# Reshaping a minibinder against an anti-sigma factor antagonist

The target was an anti-sigma factor antagonist from Pseudonocardiaceae: MNFEAYLGFNGRTGTVYLTGELDATTAPVFRSLVEQAAERPLDRLVLDMTGLRALSSAGVRWLAFAQQKLPPTASIIVVGASAEVVATIRLAGFDQAITIADRGGAQS

The starting design was a 76-residue helical minibinder: MSVEEAREIIGFIWPHFLFQGRRRHGIRDPRELYRLVRRQLRRQERRYIAYLGPGSAPAIREAVREALRRLRRALQ

Co-folded model of the target and the binder:
């Protein structure tokens, strides 16, 4: 259960790389990175979930936070998420607010 | 995802739907906001039951009823 998260920037695109499990214990790290990204002018925040094994209800709460924290002009894009993680995001009701790029959008 | 996780999500997600209705669509009318968020919660209800199976329906429907009750109070 080794959670890791990193934030990188390329121009006006921020990317958060997630590995492990996003749950109540690990969500504060994700929150901190979203807050850091929100301090800059961004067009896009990419959530790279290629290494993310699981997304719990606590993790869903923090996706909602990210959507609220970023300006309305910024897009949130999920790449690399497994079918189970994608199902969770859609079940939570984010499929209209967050763009989910299936395997074709991932750069592994 | 478990039935308990689905119930948790239903319980905390409706304020975000409400926030988006106000922010994205500029809706101020409480009746219109209620209808928008209710539509989103009913869509979730169908999706959760389909995903978790028909045995989940009583618990999922109960969670949606509670969320709608709280939504009505928030929109007073």
């Amino acid at each position: 259960m080794n959670f890791e998260a990193y934030l990188g920037f390329n121009g006006r695109t921020g990317t958060v790389y997630l590995t492990g499990e996003l749950d109540a214990t690990t969500a504060p790290v994700f929150r901190s990175l979203v807050e850091q990204a929100a301090e800059r002018p961004l067009d896009r925040l990419v959530l790279d979930m290629t290494g993310l094994r699981a997304l719990s209800s606590a993790g869903v709460r923090w996706l909602a936070f990210a959507q609220q924290k970023l300006p309305p002009t910024a897009s949130i894009i999920v790449v690399g998420a497994s079918a189970e993680v994608v199902a969770t995001i859609r079940l939570a009701g984010f499929d209209q607010a967050i763009t989910i790029a299936d395997r074709g959008g991932a750069q592994s | 995802m478990s039935v308990e996780e689905a119930r948790e999500i239903i319980g905390f997600i409706w304020p975000h739907f409400l926030f988006q209705g106000r922010r994205r669509h500029g809706i101020r009318d409480p009746r219109e906001l209620y209808r928008l968020v209710r539509r989103q919660l009913r869509r979730q209800e169908r999706r959760y039951i389909a995903y978790l199976g028909p045995g989940s329906a009583p618990a999922i429907r109960e969670a949606v009823r509670e969320a709608l009750r709280r939504l009505r109070r928030a929109l007073q």

All structures and binding effects described here were computed, not measured.

The site combined the target's helical stretches around S57–Q68 and T88–A92 with neighbouring loops bearing P72 and G93–D95. The binder's first helix laid I9, F12, I13, H16 and F17 across this surface. Its second helix brought Q44, R47, Y48 and Y51 around target L91 and the exposed backbone beside it.

## 1. I13L/R23L

The predicted effect of I13L/R23L was to reduce binding sharply relative to the starting design. In the first helix, I13 had rested against target F94 and R23 against target P72; the variant could not be placed reliably. Leucine's different branching may have fitted the aromatic ring poorly, but the changes were not separated, and neither was kept.

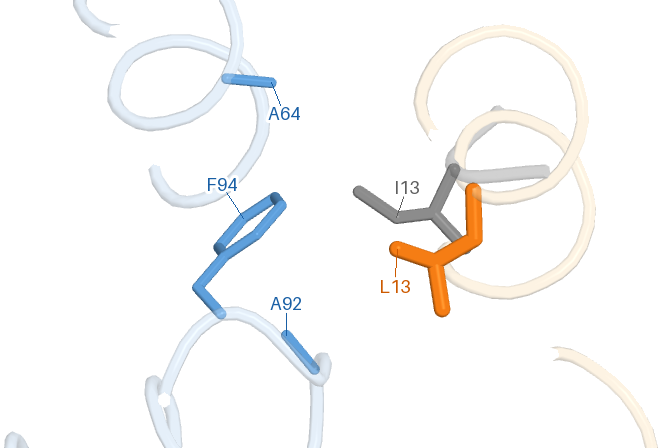
I13L beside target A64, A92 and F94, with the old side chain gray, the new one orange and target residues blue. Throughout, dashed lines are the polar contacts of just the one model drawn; the description keeps to bonds found in a majority of the models.

## 2. R7K/F19W

Between the starting design and R7K/F19W, the better predicted binder was the variant, which became the current lead. Position 7 made no lasting target contact with either residue. Further along the first helix, F19 had lain against target Q68, whereas W19 covered Q67 as well. The larger indole plausibly offered these glutamines more surface, although R7K may have contributed.

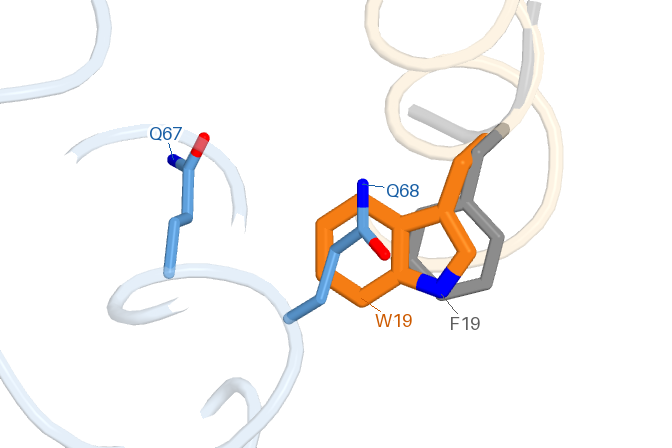
F19W with target Q67 and Q68.

## 3. F12Y

Built from the current lead, F12Y was modelled as the weaker binder. F12 had nestled among target S57, V60 and R61, but tyrosine retained only R61, and binder I9 also lost target V60. The added hydroxyl probably suited this partly nonpolar patch poorly, so phenylalanine stayed.

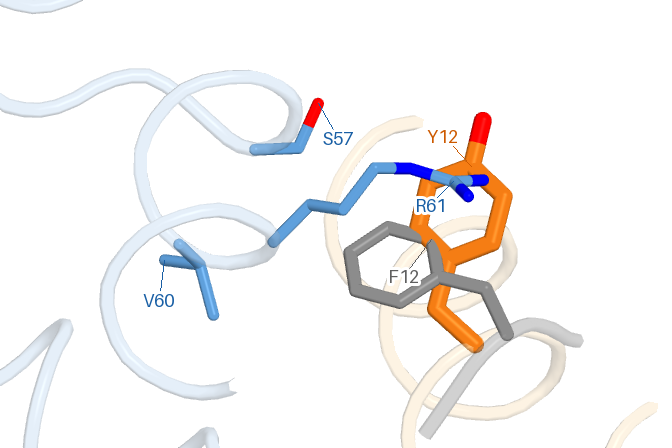
F12Y with target S57, V60 and R61.

## 4. R24Q/Y51H

Next came R24Q/Y51H, giving a far looser predicted binder than the current lead. R24 had only grazed target Q67 and P72, while Y51, in the second helix, had leaned on target L91. No dependable binding arrangement emerged, and the pair was dropped. A smaller, more polar histidine may be a poor partner for leucine, though either change could have been responsible.

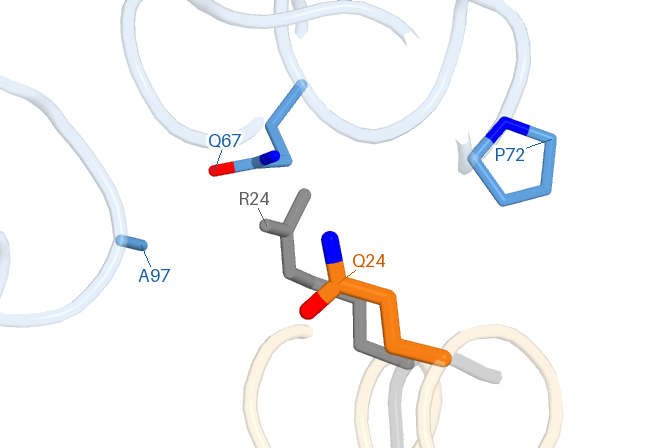
R24Q with target Q67, P72 and A97.

## 5. G21F/Y48F

What G21F/Y48F did to computed binding was improve it, and both changes were carried forward. Position 21 remained without a steady target contact. In the second helix, F48 still pressed against target L91 but gave up tyrosine's hydrogen bond to its backbone.

Elsewhere, binder R24 gained hydrogen bonds to the target backbone at Q67 and L70, while binder I9 lost target V60 and binder Q44 lost its bond to target A92. Replacing glycine may have steadied the first helix, or a purely nonpolar ring may have suited the leucine better.

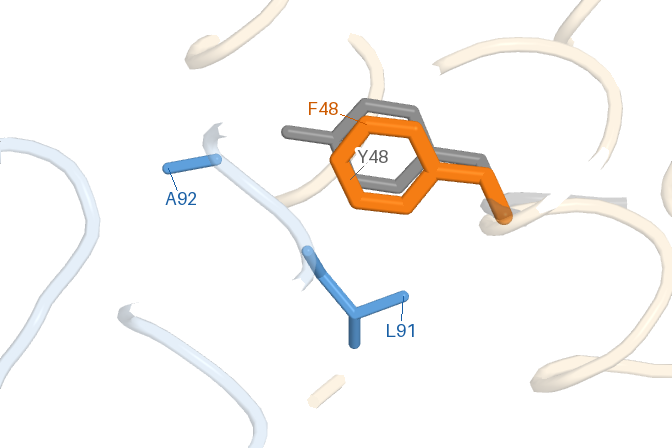
Y48F with target L91 and A92.

## 6. H16Y/R22F

Of the current lead and H16Y/R22F, the lead was by far the better predicted binder. R22 had made no persistent contact, but H16 had fitted among target A64, Q67, Q68 and F94, hydrogen-bonding to the glutamines. The variant had no trustworthy placement. Tyrosine was probably unable to reproduce the compact imidazole's fit, although R22F was not ruled out.

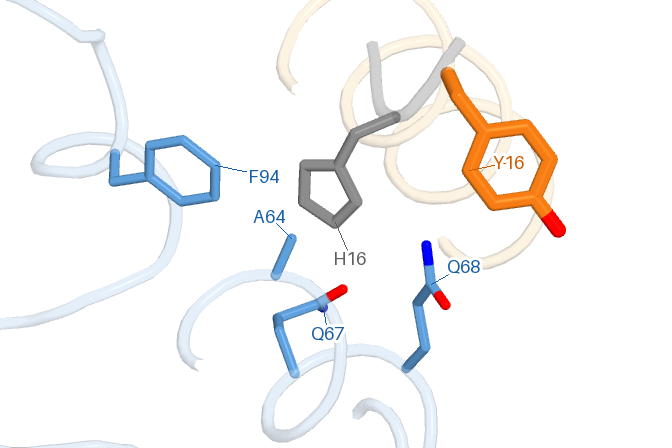
H16Y with target A64, Q67, Q68 and F94.

## 7. F17G/F48L

F17G/F48L, made from the current lead, was predicted to bind much more weakly. Removing the F17 ring ended its contact with target G93, while L48 still reached target L91. Contacts shifted nearby: target F94 exchanged binder I13 for F12, and binder Q44 picked up target G93. Glycine may have loosened the first helix, and leucine offered less surface than phenylalanine. Neither was retained.

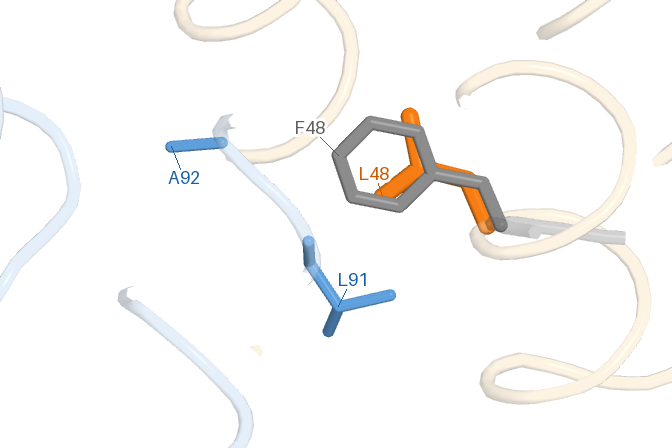
F48L with target L91 and A92.

## 8. H16L/R47F

The step to H16L/R47F produced a much looser modelled binder than the current lead, with no reliable position on the target. Leucine could not supply the hydrogen bonds from H16 to target Q67 and Q68. Nor could phenylalanine replace R47, which had bonded to the backbone of target R90 and formed a salt bridge with target D95. Either loss of polar pairing could explain the result.

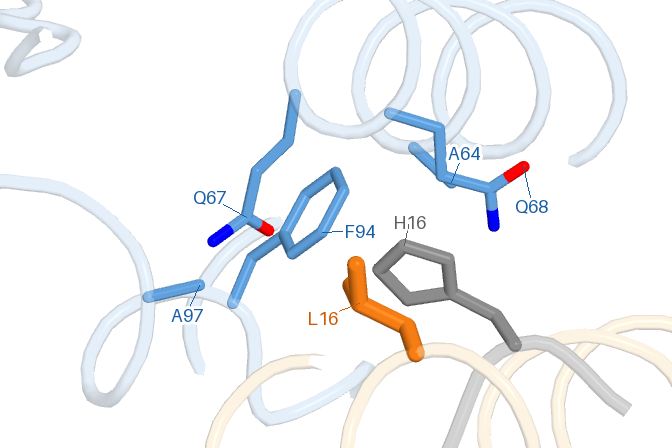
H16L with target A64, Q67, Q68, F94 and A97.

## 9. R24L/R43E

R24L/R43E did essentially nothing to predicted binding, so the current lead stood. L24 stayed against target P72 without arginine's hydrogen bonds to the target backbone at Q67 and L70. In the second helix, R43 had brushed target Q96, and E43 made no lasting contact. The R24 bonds therefore seemed dispensable, unless R43E compensated for them.

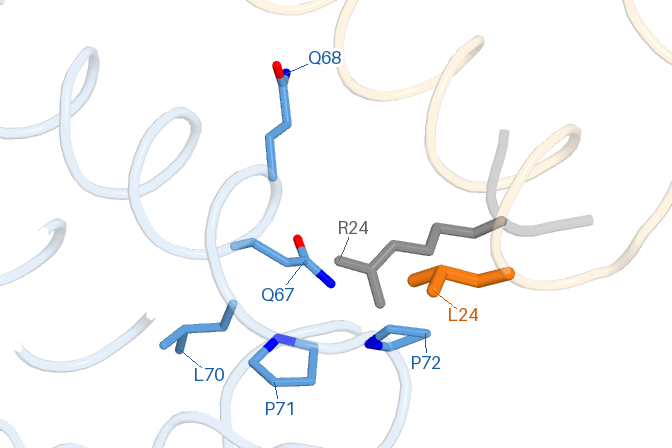
R24L with target Q67, Q68, L70, P71 and P72.

## 10. E5D/R24K

Between E5D/R24K and the current lead, the better computed binder was the lead. Early in the first helix, E5 had skimmed target S56 and S57, and D5 settled against the latter. K24 lacked arginine's backbone bonds and only grazed target Q67, P72 and A74, while binder F12 lost target S57. Reduced packing on the proline, which leucine had preserved, or aspartate's lower helix propensity may have mattered.

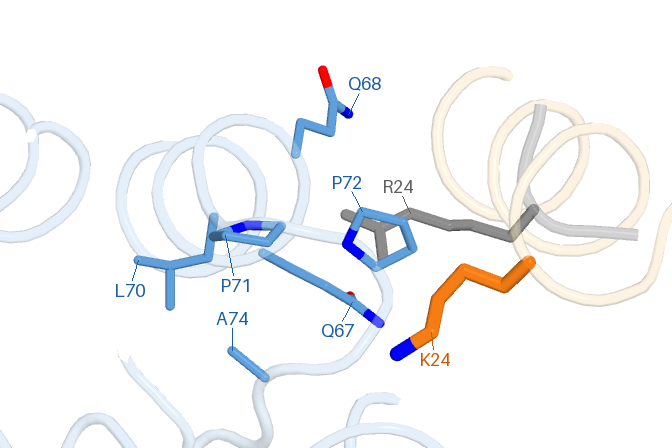
R24K with target Q67, Q68, L70, P71, P72 and A74.

## 11. R38E

R38E was built from the current lead and was predicted to be neither stronger nor weaker. Neither side chain at this second-helix position engaged the target steadily, which probably explains why a charge reversal was tolerated. It was not carried forward.

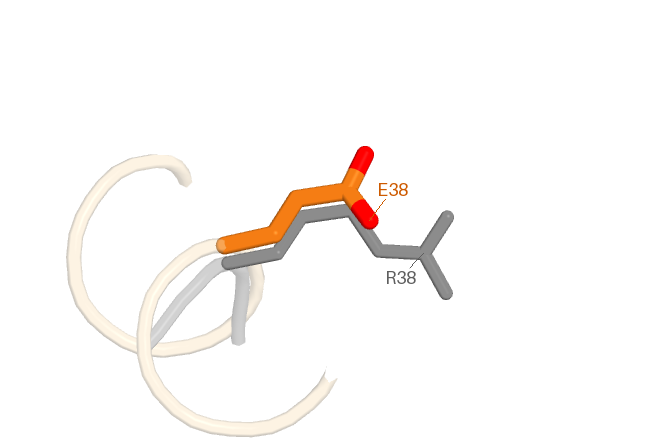
R38E, with no target residue near enough to be drawn.

## 12. P58E

Evaluating P58E gave a tighter predicted binder, which became the current lead. Neither residue at this third-helix position made a steady target contact. Elsewhere, binder I13 gained target A92, and binder Q44 gained packing on target G93 and a hydrogen bond to the backbone of target R90. The effect was presumably indirect, perhaps because removing proline let the helices settle differently.

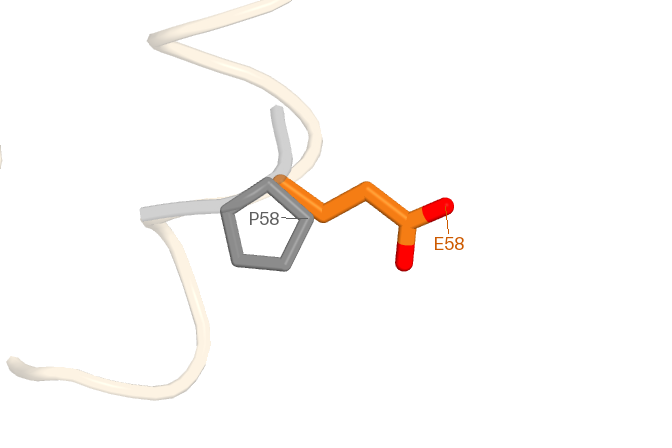
P58E, with no target residue close enough to show.

## 13. E8D/Q44I

The effect of E8D/Q44I on modelled binding was to reduce it, and the pair was discarded. D8 preserved the hydrogen bond from E8 to target S57. I44, however, merely brushed target L91, A92 and G93, where glutamine had bonded to the target backbone at R90 and L91. Binder F17 also lost target G93. Isoleucine's inability to pair with exposed backbone seemed the likelier cause.

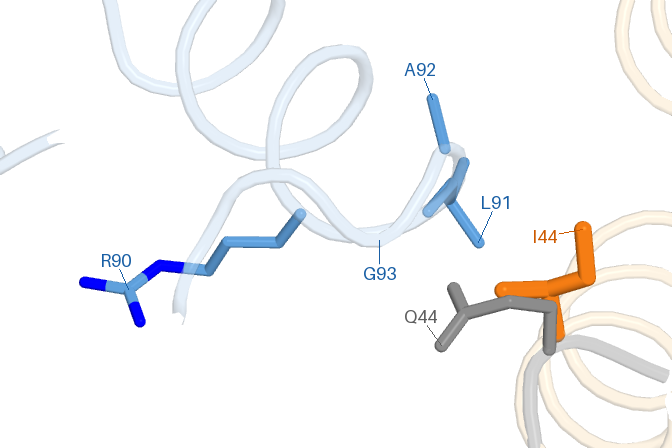
Q44I with target R90, L91, A92 and G93.

## 14. E5A/Y51M

Set against E5A/Y51M, the current lead remained much the better predicted binder. Position 5 touched the target only lightly before and after. Y51 had spanned target A87 and L91, whereas methionine kept only L91, and binder R24 and Q44 lost some backbone bonding. Together with step 4, this suggested a need for tyrosine's broad ring, although neither step isolated it.

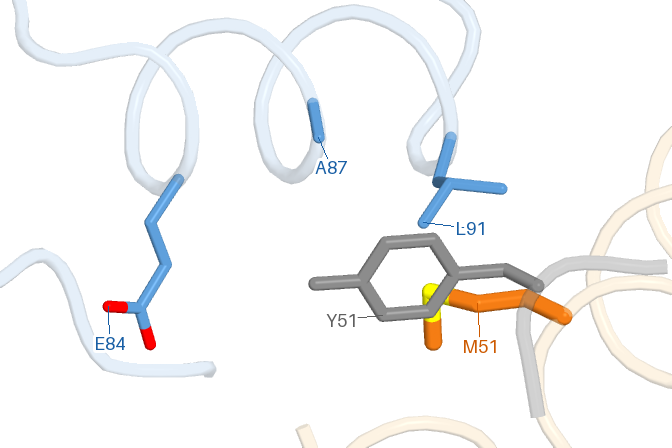
Y51M with target E84, A87 and L91.

## 15. W19H/Q44E

Derived from the current lead, W19H/Q44E was computed to be far weaker and was dropped. The smaller H19 lost tryptophan's contact with target Q68, and E44 only skirted target L91, A92 and G93. Glutamate resembles glutamine in shape but lacks its amide donor, so it probably could not satisfy the backbone carbonyls. Both changes may have contributed.

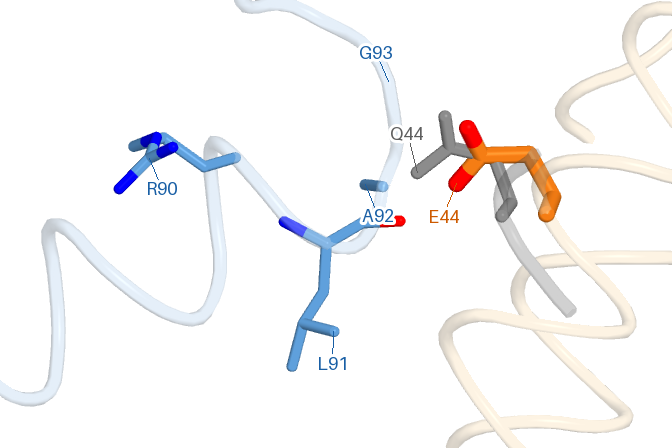
Q44E with target R90, L91, A92 and G93.

## 16. F12M

F12M, tested alone, yielded a looser predicted binder than the current lead. Methionine met target V60 and R61 just as phenylalanine had, though binder Q44 lost target G93. The contacts explained little here, but alongside F12Y the result suggested a preference for a flat, wholly nonpolar ring.

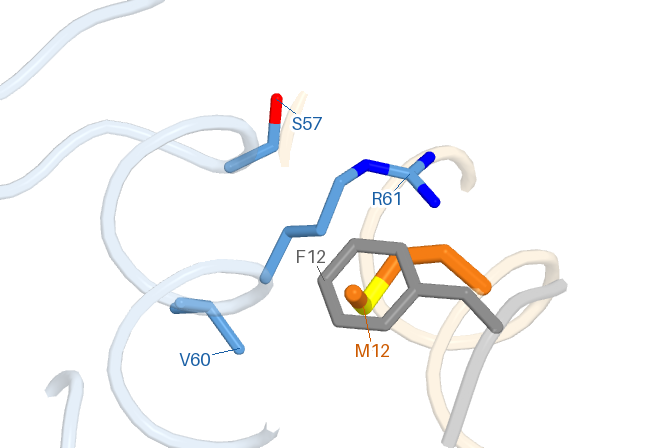
F12M with target S57, V60 and R61.

## 17. R47Q

What R47Q did to predicted binding was reduce it, so arginine stayed. Glutamine only grazed target R90 and L91, giving up the bond to the R90 backbone and the salt bridge with target D95. Binder Q44 also lost its bond to target R90. Arginine's reach and positive charge apparently suited this acidic edge of the site.

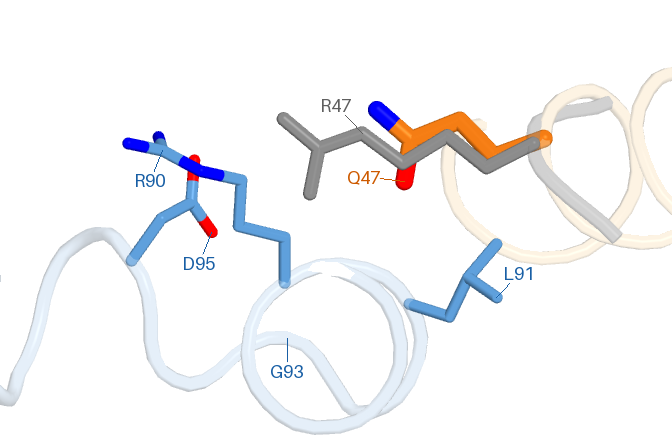
R47Q with target R90, L91, G93 and D95.

## 18. E5K/R47Q

Of E5K/R47Q and the current lead, the one expected to bind better was the lead. K5 rested on target S56 and hydrogen-bonded to the backbone of target L55, and binder Q20 gained a bond to target Q67. Q47 only brushed target L91. The new contacts apparently did not make up for the missing arginine.

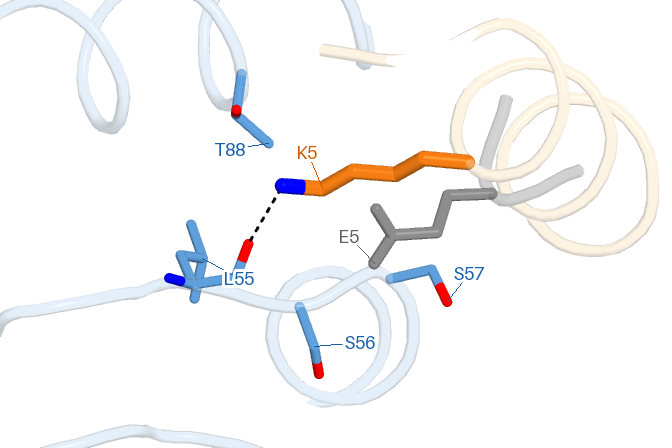
E5K with target L55, S56, S57 and T88.

## 19. R24Y/F48M

R24Y/F48M, built from the current lead, was the weaker binder in the prediction and was not kept. Y24 lay only lightly against target Q67 and P72, without arginine's backbone bonds. M48 still met target L91, but binder R47 lost its bond to target R90. Poorer packing at the proline or loss of the ring at binder position 48 could account for this.

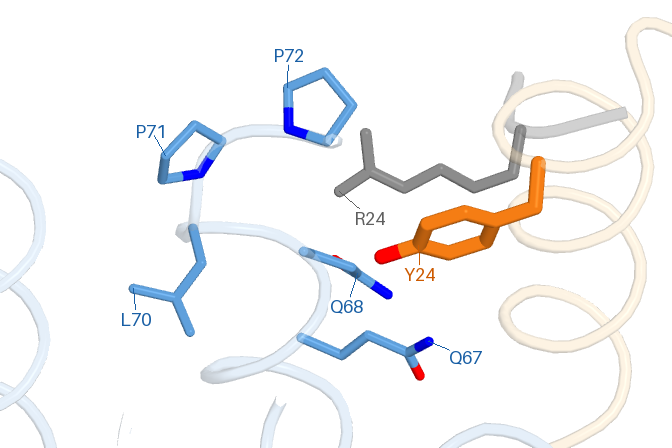
R24Y with target Q67, Q68, L70, P71 and P72.

## The resulting design and what this target wants

The best design carried R7K/F19W/G21F/Y48F/P58E, had a confidently modelled interface, and was predicted to bind far better than the start: MSVEEAKEIIGFIWPHFLWQFRRRHGIRDPRELYRLVRRQLRRQERRFIAYLGPGSAEAIREAVREALRRLRRALQ

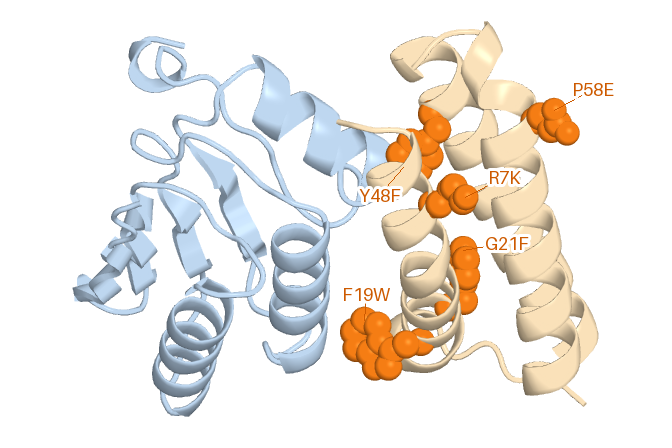
The whole final complex, with the target pale blue, the binder pale orange and side chains that differ from the start as orange spheres.

Along the binder's first helix, the predictions favored phenylalanine at 12 against target V60 and R61, over tyrosine or methionine. Paired changes pointed, less directly, to isoleucine at 13 against target A92 and F94, a compact hydrogen-bonding histidine at 16 beside target Q67 and Q68, phenylalanine at 17 over target G93, and a broad tryptophan at 19 on target Q68.

Along the second helix, they favored aromatic F48 and Y51 around target L91, an amide donor at 44 for the target's exposed backbone, and arginine at 47 for target D95, with only the arginine tested alone. Away from direct contact, they favored glutamate over proline at binder position 58, and possibly phenylalanine over glycine at 21.

Binder positions 38 and 43 appeared to tolerate charge reversal, and 24 accepted a leucine that stayed against target P72. The changes to avoid, on these predictions, were those that stripped hydrogen-bond donors from binder positions 16, 44 or 47, or traded the interface's aromatic rings for smaller or more flexible side chains.